The target is the vesicle-trafficking protein SEC22c, from Amniota, or possibly one domain of it.

Target sequence: MSMILFACVVRVRDGLPFSASTDFYHTQDFLECRRRLKTLASRLAQYPGRGSAQGCDLSIHVSSSGDVACMAICSRQCPAAMAFCFLETLWWEFTASYDTTCIGLASRPYAFLEFDSIIQKVKWHFNYVSSTQMKSSLEKIQEELKFQPPTVLTLEDTDVANGVMNGHAQMHLEPGKWPAVL

Its site consists largely of loops, with contributions from helices and strands. The binder is a helical minibinder of 67 residues.

Starting sequence: MTLKEILNYYYEFMDREEKGASPEELARFAEEFEDKFYEEYPDEDDPDSEQKRLFIAVYEAFEWVLN

Predicted starting complex, target first:
Amino acid sequence: MSMILFACVVRVRDGLPFSASTDFYHTQDFLECRRRLKTLASRLAQYPGRGSAQGCDLSIHVSSSGDVACMAICSRQCPAAMAFCFLETLWWEFTASYDTTCIGLASRPYAFLEFDSIIQKVKWHFNYVSSTQMKSSLEKIQEELKFQPPTVLTLEDTDVANGVMNGHAQMHLEPGKWPAVL
Amino acid sequence: MTLKEILNYYYEFMDREEKGASPEELARFAEEFEDKFYEEYPDEDDPDSEQKRLFIAVYEAFEWVLN
Repeated sequence: MSMILFACVVRVRDGLPFSASTDFYHTQDFLECRRRLKTLASRLAQYPGRGSAQGCDLSIHVSSSGDVACMAICSRQCPAAMAFCFLETLWWEFTASYDTTCIGLASRPYAFLEFDSIIQKVKWHFNYVSSTQMKSSLEKIQEELKFQPPTVLTLEDTDVANGVMNGHAQMHLEPGKWPAVL
Repeated sequence: MTLKEILNYYYEFMDREEKGASPEELARFAEEFEDKFYEEYPDEDDPDSEQKRLFIAVYEAFEWVLN
């Protein structure tokens, strides 16, 4: 059972995606969350620090510092401290791999494709490895969240959850060649 | 497809997008990429192949652009 379903790293100032996990699900809830995540990515300058948006069965969490933000789609059952520990681990890995010059000069979506393997390794670690090894980090974040809860992320301008988007047709028309996740 | 060929699709897609290619043209290009990959890799039993991981990552980039 996976708590963290999808993650990506984006640029704060314009929402440019740098890399993402290769997870994709055909469920309506996940497709809607992906659209909401993309919209949130374009607004991250408004939401420095930790943010969350709740959906029906899924949540979006964001951790933003400097010009880099990490975003995840998680099960509603995923503890917030786990999600933020995961995101901030990704943030450190990403900023250790790419300096501010590389980040600022990127112009194409998914410019750092190769980082996907690190996203998958960290996601696997948080989904399947015992939390005993992360206990002090999780406790620290849990305490921080008591004093400063995540900002509630809102999408009122772009909440088009009426289901008329062509995402279903697009996924259907790609004849199931993607893994079940895409 | 080789890893280099997969990356060449990424660079060509982005070049076309930057030069003002229509969403319809880009969608056809992405479809061509998908079709070519699966013609050459019909066996989906190899989930760990580096080619398959790179293909998925590049296709995600195309989907991000196309919405």

Initially, binder helix 1 meets the target's Arg108, Pro109, Tyr110 and Leu113, while helix 2 reaches target Lys177. Helix 3 lies across a surface that includes target Pro17, Thr22, Tyr110 and Trp178, and forms salt bridges with target Arg34 and Asp116.

All structures and mutation effects here are computed predictions, not measurements. Each mutant is made from the current lead, the best design so far.

Q: Does the E44F/W64E mutant tend to improve or spoil predicted binding?

A: It spoils it badly. Binder Glu44 has no lasting target contact, but Trp64 rests against target Pro17, Leu37, Lys38 and Tyr110. The mutant cannot be placed reliably. Replacing a broad ring with a charge is the likelier cause, though the mutations are not separated.

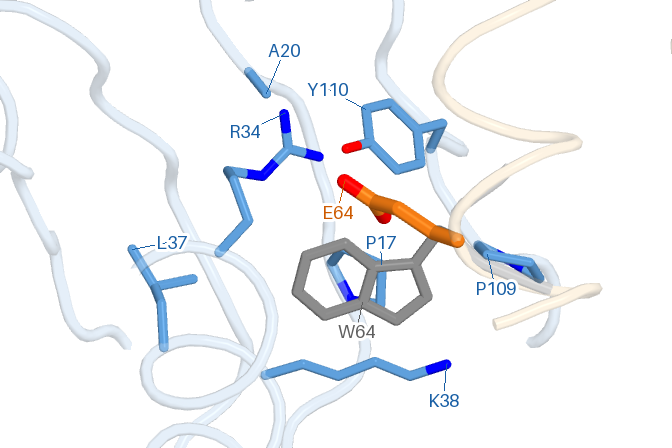
W64E overlaid on the earlier pose near target Pro17, Lys38 and Tyr110, with the old side chain gray, the new one orange and target residues blue. These views use one predicted model apiece and draw its polar contacts as dashes; the text counts only contacts that most of the models share.

Q: Where does M14Q/Y38D land relative to the current lead?

A: Far below it in the predictions, with no dependable binding arrangement. Binder Met14 lay against target Arg108 and Pro109, while Tyr38 leaned on target Lys177 and hydrogen-bonded to its backbone. Either polar replacement could sacrifice useful packing.

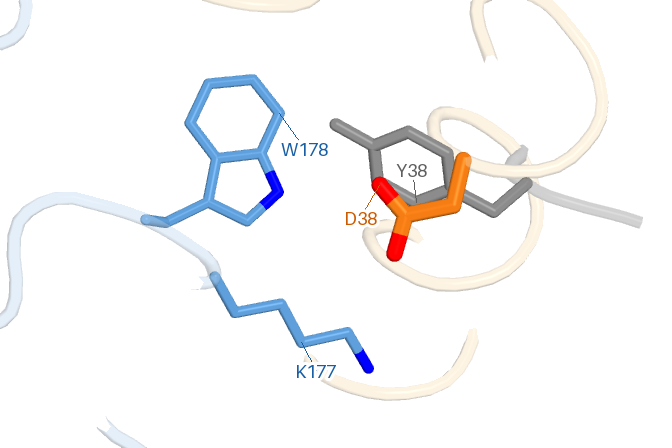
Y38D beside target Lys177 and Trp178.

Q: What is the net effect of Y10L/A57E on modelled binding?

A: A large loss, leaving the binder's position uncertain. Leucine cannot reproduce binder Tyr10's hydrogen bonding to the backbone of target Pro109 and Tyr110. Glu57 also puts an acid where alanine grazed target Asp116, which may cause repulsion.

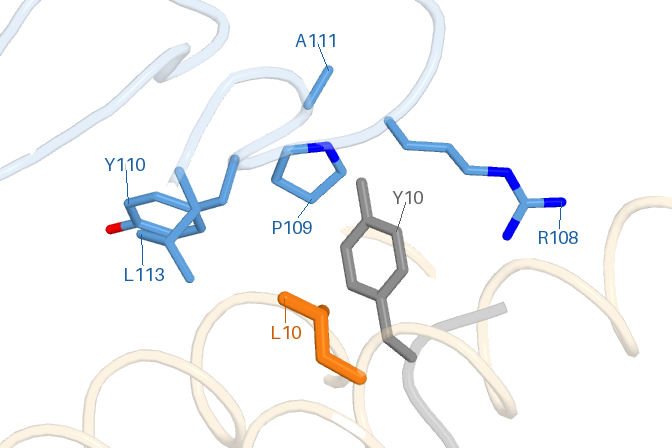
Y10L beside target Pro109, Tyr110 and Leu113.

Q: Is Y10I/W64E expected to help or harm binding?

A: To harm it greatly. No convincing complex emerges, perhaps because the binder gives up both Tyr10's hydrogen-bonding hydroxyl and the Trp64 ring that covered target Pro17.

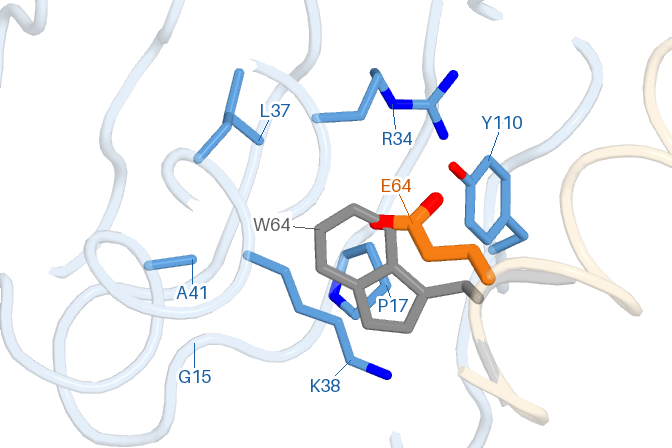
W64E overlaid on the earlier pose near target Pro17, Leu37 and Lys38.

Q: How does M14Y/W64I rank against the current lead?

A: Far lower in the predictions, with no settled placement. Isoleucine keeps binder position 64 hydrophobic, but may be too small to cover tryptophan's patch. Alternatively, Tyr14 may fit poorly against target Arg108 and Pro109.

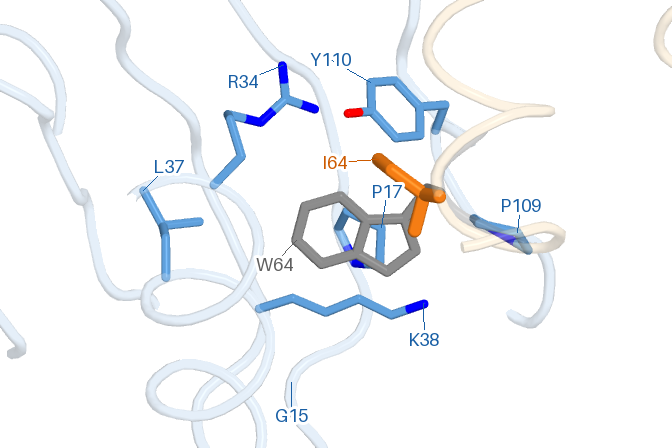
W64I overlaid on the earlier pose near target Pro17, Leu37 and Tyr110.

Q: What does Y10F/V65W do to predicted binding overall?

A: It causes a large loss, and the pose becomes unreliable. Binder Phe10 keeps the ring but lacks the hydroxyl that bonded to the target backbone. Tryptophan may also be too bulky where binder Val65 met target Pro109.

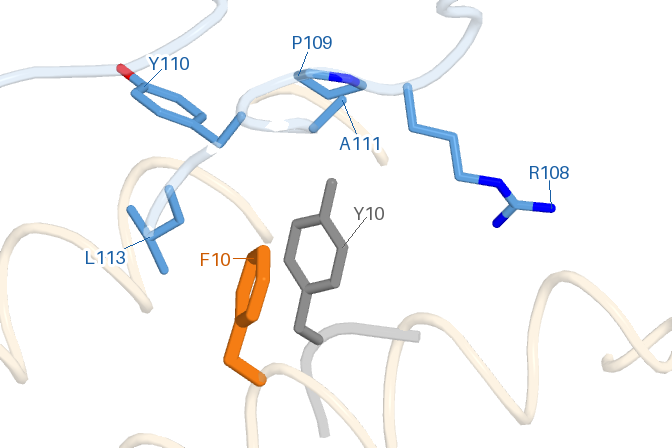
Y10F beside target Arg108, Pro109 and Tyr110.

Q: Does E34N/W64E tend to improve or spoil computed binding?

A: It spoils it severely, again without a credible pose, so the starting design remains the lead. Binder Glu34 only brushed target Lys177 and Trp178. W64E has now fared badly with different partners, which points to the lost ring or its charged replacement.

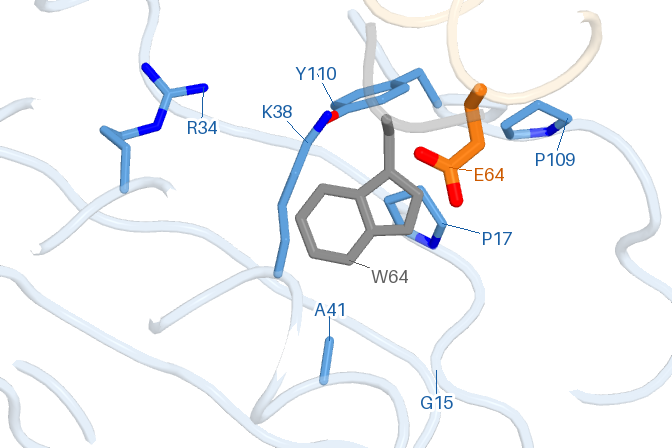
W64E near target Pro17, Arg34, Lys38 and Tyr110.

Q: Where does I56T/E60F land relative to the current lead?

A: Above it in the predictions, and both mutations are carried forward. Binder Thr56 keeps isoleucine's contacts with target Thr22 and Trp178 but loses Pro179. Position 60 gives up its salt bridge to target Arg34, and its new ring lies against target Thr22, Phe24 and Tyr110.

The binder shifts, so that its Glu63 pairs with target Arg34 and its Trp64 leaves target Tyr110. The design plausibly benefits from adding aromatic packing while another residue takes over the charge pair, although neither mutation is tested alone.

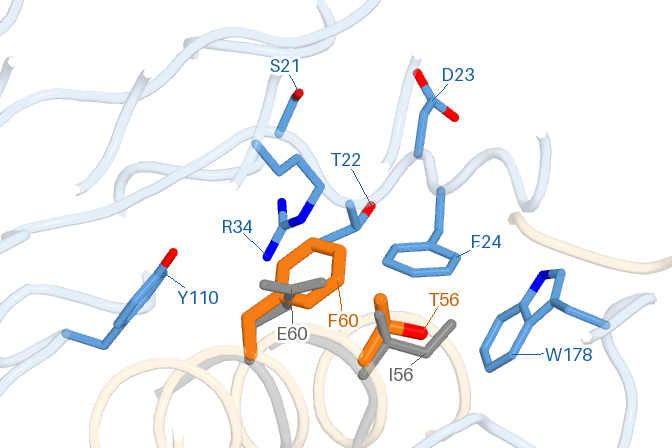
I56T and E60F among target Thr22, Phe24, Arg34, Tyr110 and Trp178.

Q: What is the net effect of M14F/A57L on modelled binding?

A: A net gain, and this mutant becomes the lead. Binder Phe14 covers target Arg108 and Pro109, as methionine did. Leu57 settles against target Thr22, Leu113 and Asp116, which alanine scarcely reached, suggesting that it fills spare room. Binder Tyr10 and Asp15 also gain contact with target Arg108, and Phe60 with target Ala20. Either mutation, or both, could account for the gain.

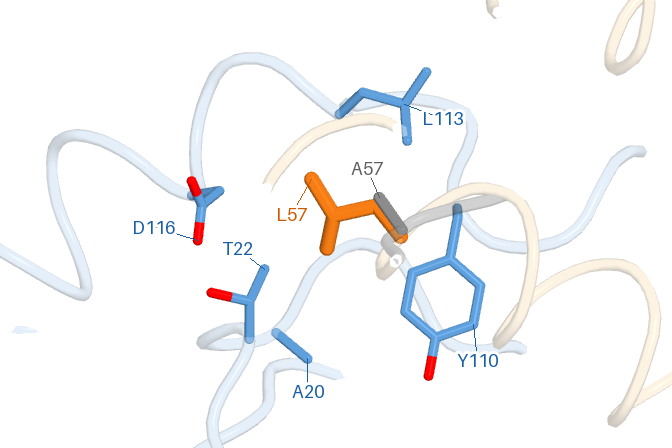
A57L among target Thr22, Leu113 and Asp116.

Q: Is Y38F/L57A predicted to strengthen or weaken binding?

A: To weaken it. Binder Phe38 stays against target Lys177 and adds Trp178, whereas Ala57 only skims the surface that leucine occupied. Binder Phe60 also loses target Ala20. The contacts make the smaller side chain at 57 the likelier cause.

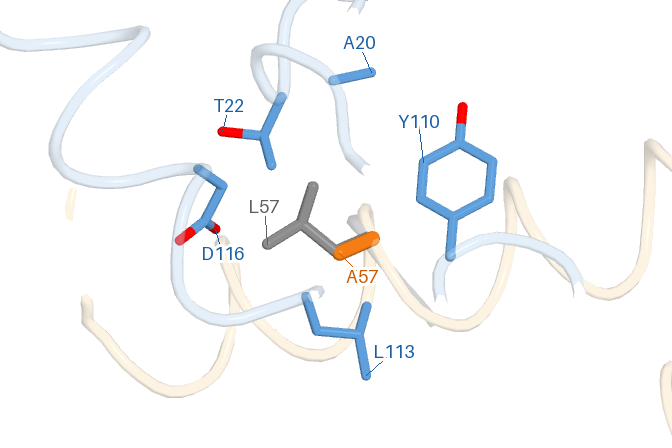
L57A near target Thr22, Tyr110 and Leu113.

Q: Where does Y59M/F60Y stand against the current lead?

A: On par in the predictions, so it is not kept. Binder Met59 retains target Trp178 but loses tyrosine's hydrogen bond to the Pro179 backbone. Binder Tyr60 hydrogen-bonds to target Arg34 and touches Tyr110 and Trp178, but leaves Phe6, Ala20 and Phe24. The binder's Glu63 salt bridge disappears while contacts with target Leu113 form, and the changes appear to cancel.

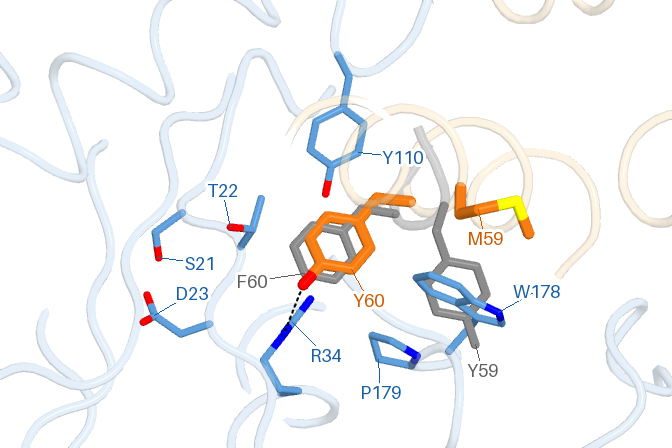
Y59M and F60Y near target Arg34, Tyr110, Trp178 and Pro179.

Q: What net change in computed binding comes with Y11Q/N67S?

A: Essentially none, and the lead stays. Binder Gln11 hydrogen-bonds to target Arg108, and Ser67 to target Lys38, where the old residues made only glancing contact. Such bonds may add little because they replace bonds to water.

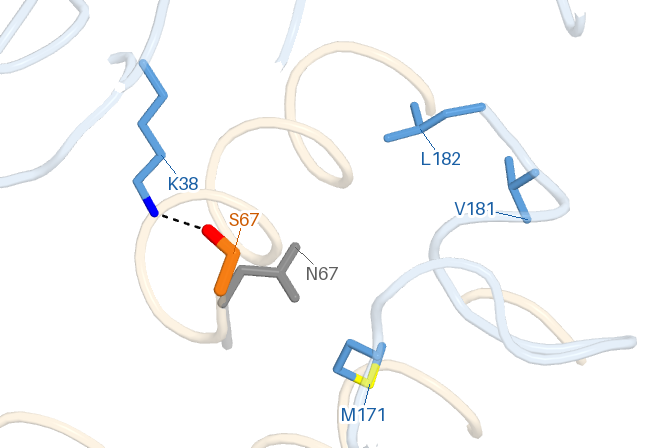
N67S near target Lys38 and Met171.

Q: Does Y10G/E18K tend to improve or spoil predicted binding?

A: It tends to spoil it. Glycine removes binder Tyr10's packing against target Arg108 and its bond to the Pro109 backbone. Binder Lys18 reverses a charge that paired with that arginine. Neither new residue holds a contact, the binder shifts, and its Asp15 salt bridge goes too. A looser grip on this loop is the likely explanation.

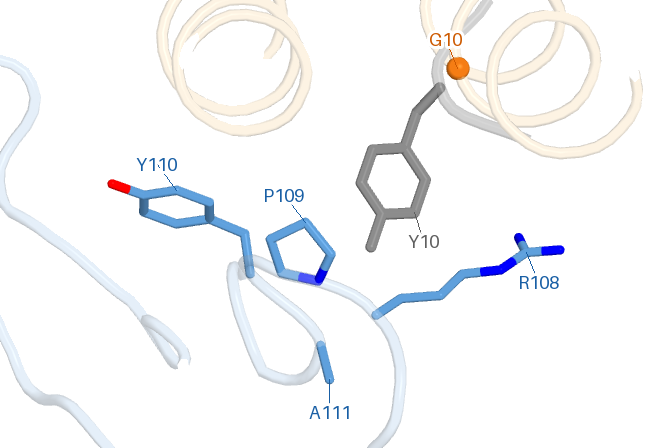
Y10G beside target Arg108, Pro109 and Tyr110.

Q: Where does L7Y/T56H land relative to the current lead?

A: Below it, as modelled. Binder Tyr7 meets target Leu113 more fully than leucine did, but His56 keeps only target Thr22 and loses Trp178. Binder Glu63 also parts from target Arg34, and Trp64 from target Leu16. These losses seem to outweigh the new packing.

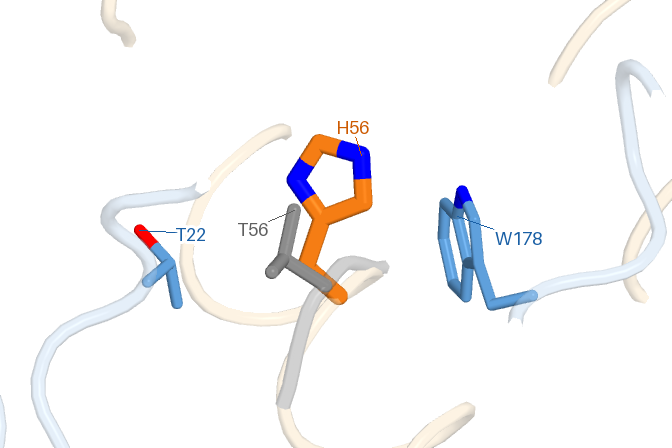
T56H beside target Thr22 and Trp178.

Q: What is the expected net effect of L57N/L66M on binding?

A: A net loss. Binder Asn57 holds target Leu113 but lets go of Thr22 and Asp116, while position 66 remains marginal, near target Met171. As with alanine, the result suggests that leucine's nonpolar bulk suits position 57 better.

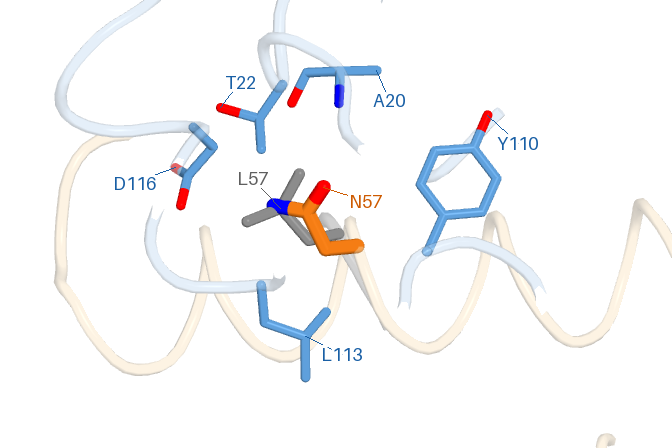
L57N among target Thr22, Leu113 and Asp116.

Q: Does L66F/N67H help or harm modelled binding?

A: It seems to do neither, and is not adopted. Binder Phe66 trades leucine's faint contacts for packing against target Trp178, while His67 loses asparagine's light touch on target Lys38 and Met171. The contacts do not explain why the added packing brings no benefit.

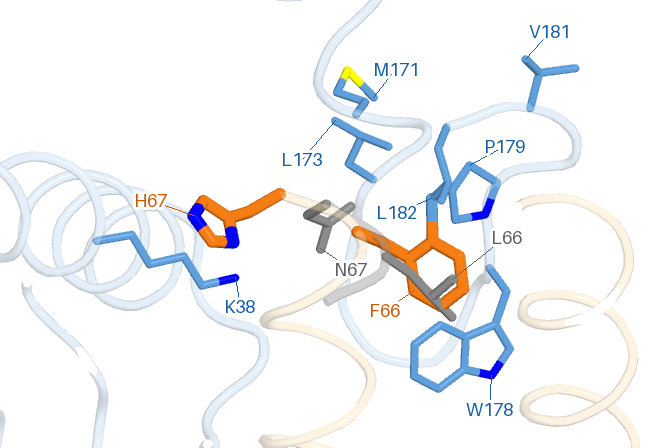
L66F and N67H near target Lys38, Met171 and Trp178.

Q: How does A30I/E34S rank against the current lead?

A: About level in the predictions, leaving the lead unchanged. Binder Ile30 reaches target Leu173, which alanine did not, and position 34 grazes target Lys177 instead of Trp178. Extra packing by binder Thr56 and Leu57 may be offset by losing the Asp15 salt bridge and Phe60's contact with target Ala20.

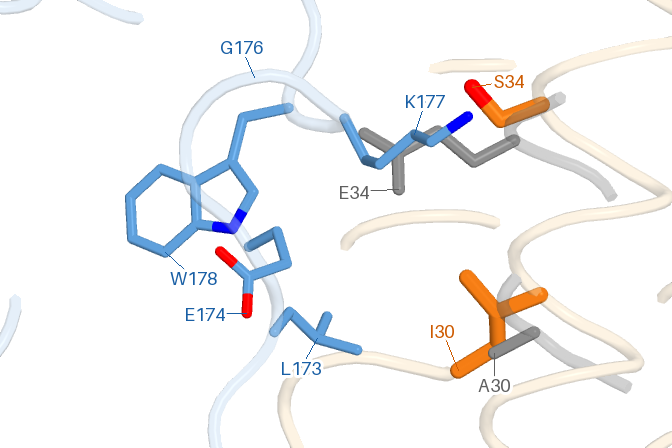
A30I and E34S near target Leu173, Lys177 and Trp178.

The best design overall carries M14F, I56T, A57L and E60F. It ranks far above the start, and its interface is predicted with confidence.

Final sequence: MTLKEILNYYYEFFDREEKGASPEELARFAEEFEDKFYEEYPDEDDPDSEQKRLFTLVYFAFEWVLN

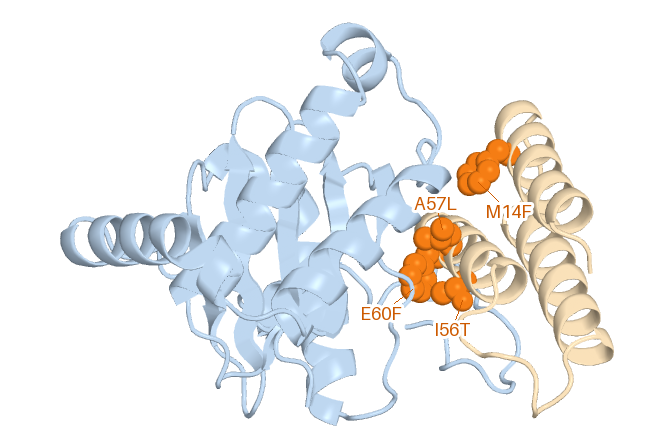
The final complex, with the target pale blue, the binder pale orange and side chains that differ from the start as orange spheres.

The predictions favor a largely nonpolar face on binder helix 3. Leu57 fills the space by target Thr22 and Leu113, Phe60 sits among target Phe6, Ala20, Phe24 and Tyr110, and Trp64 covers target Leu16, Pro17 and Pro109. Binder Thr56 and Tyr59 meet target Trp178, although methionine at 59 with tyrosine at 60 does about as well as the lead. Complementary charges flank this face, with binder Arg53 opposite target Asp116 and binder Glu63 opposite target Arg34.

On helix 1, they favor Tyr10 bonding to the backbone of target Pro109, Phe14 packing alongside, and acidic residues at 15 and 18 facing target Arg108.

Because the mutations come in pairs, the warnings are inferences. The predictions argue against replacing binder Tyr10 or Trp64, making position 57 small or polar, and placing histidine at 56, lysine at 18, or glutamine at 14 together with aspartate at 38. Added contacts at binder positions 11, 30, 66 and 67 bring no clear predicted gain.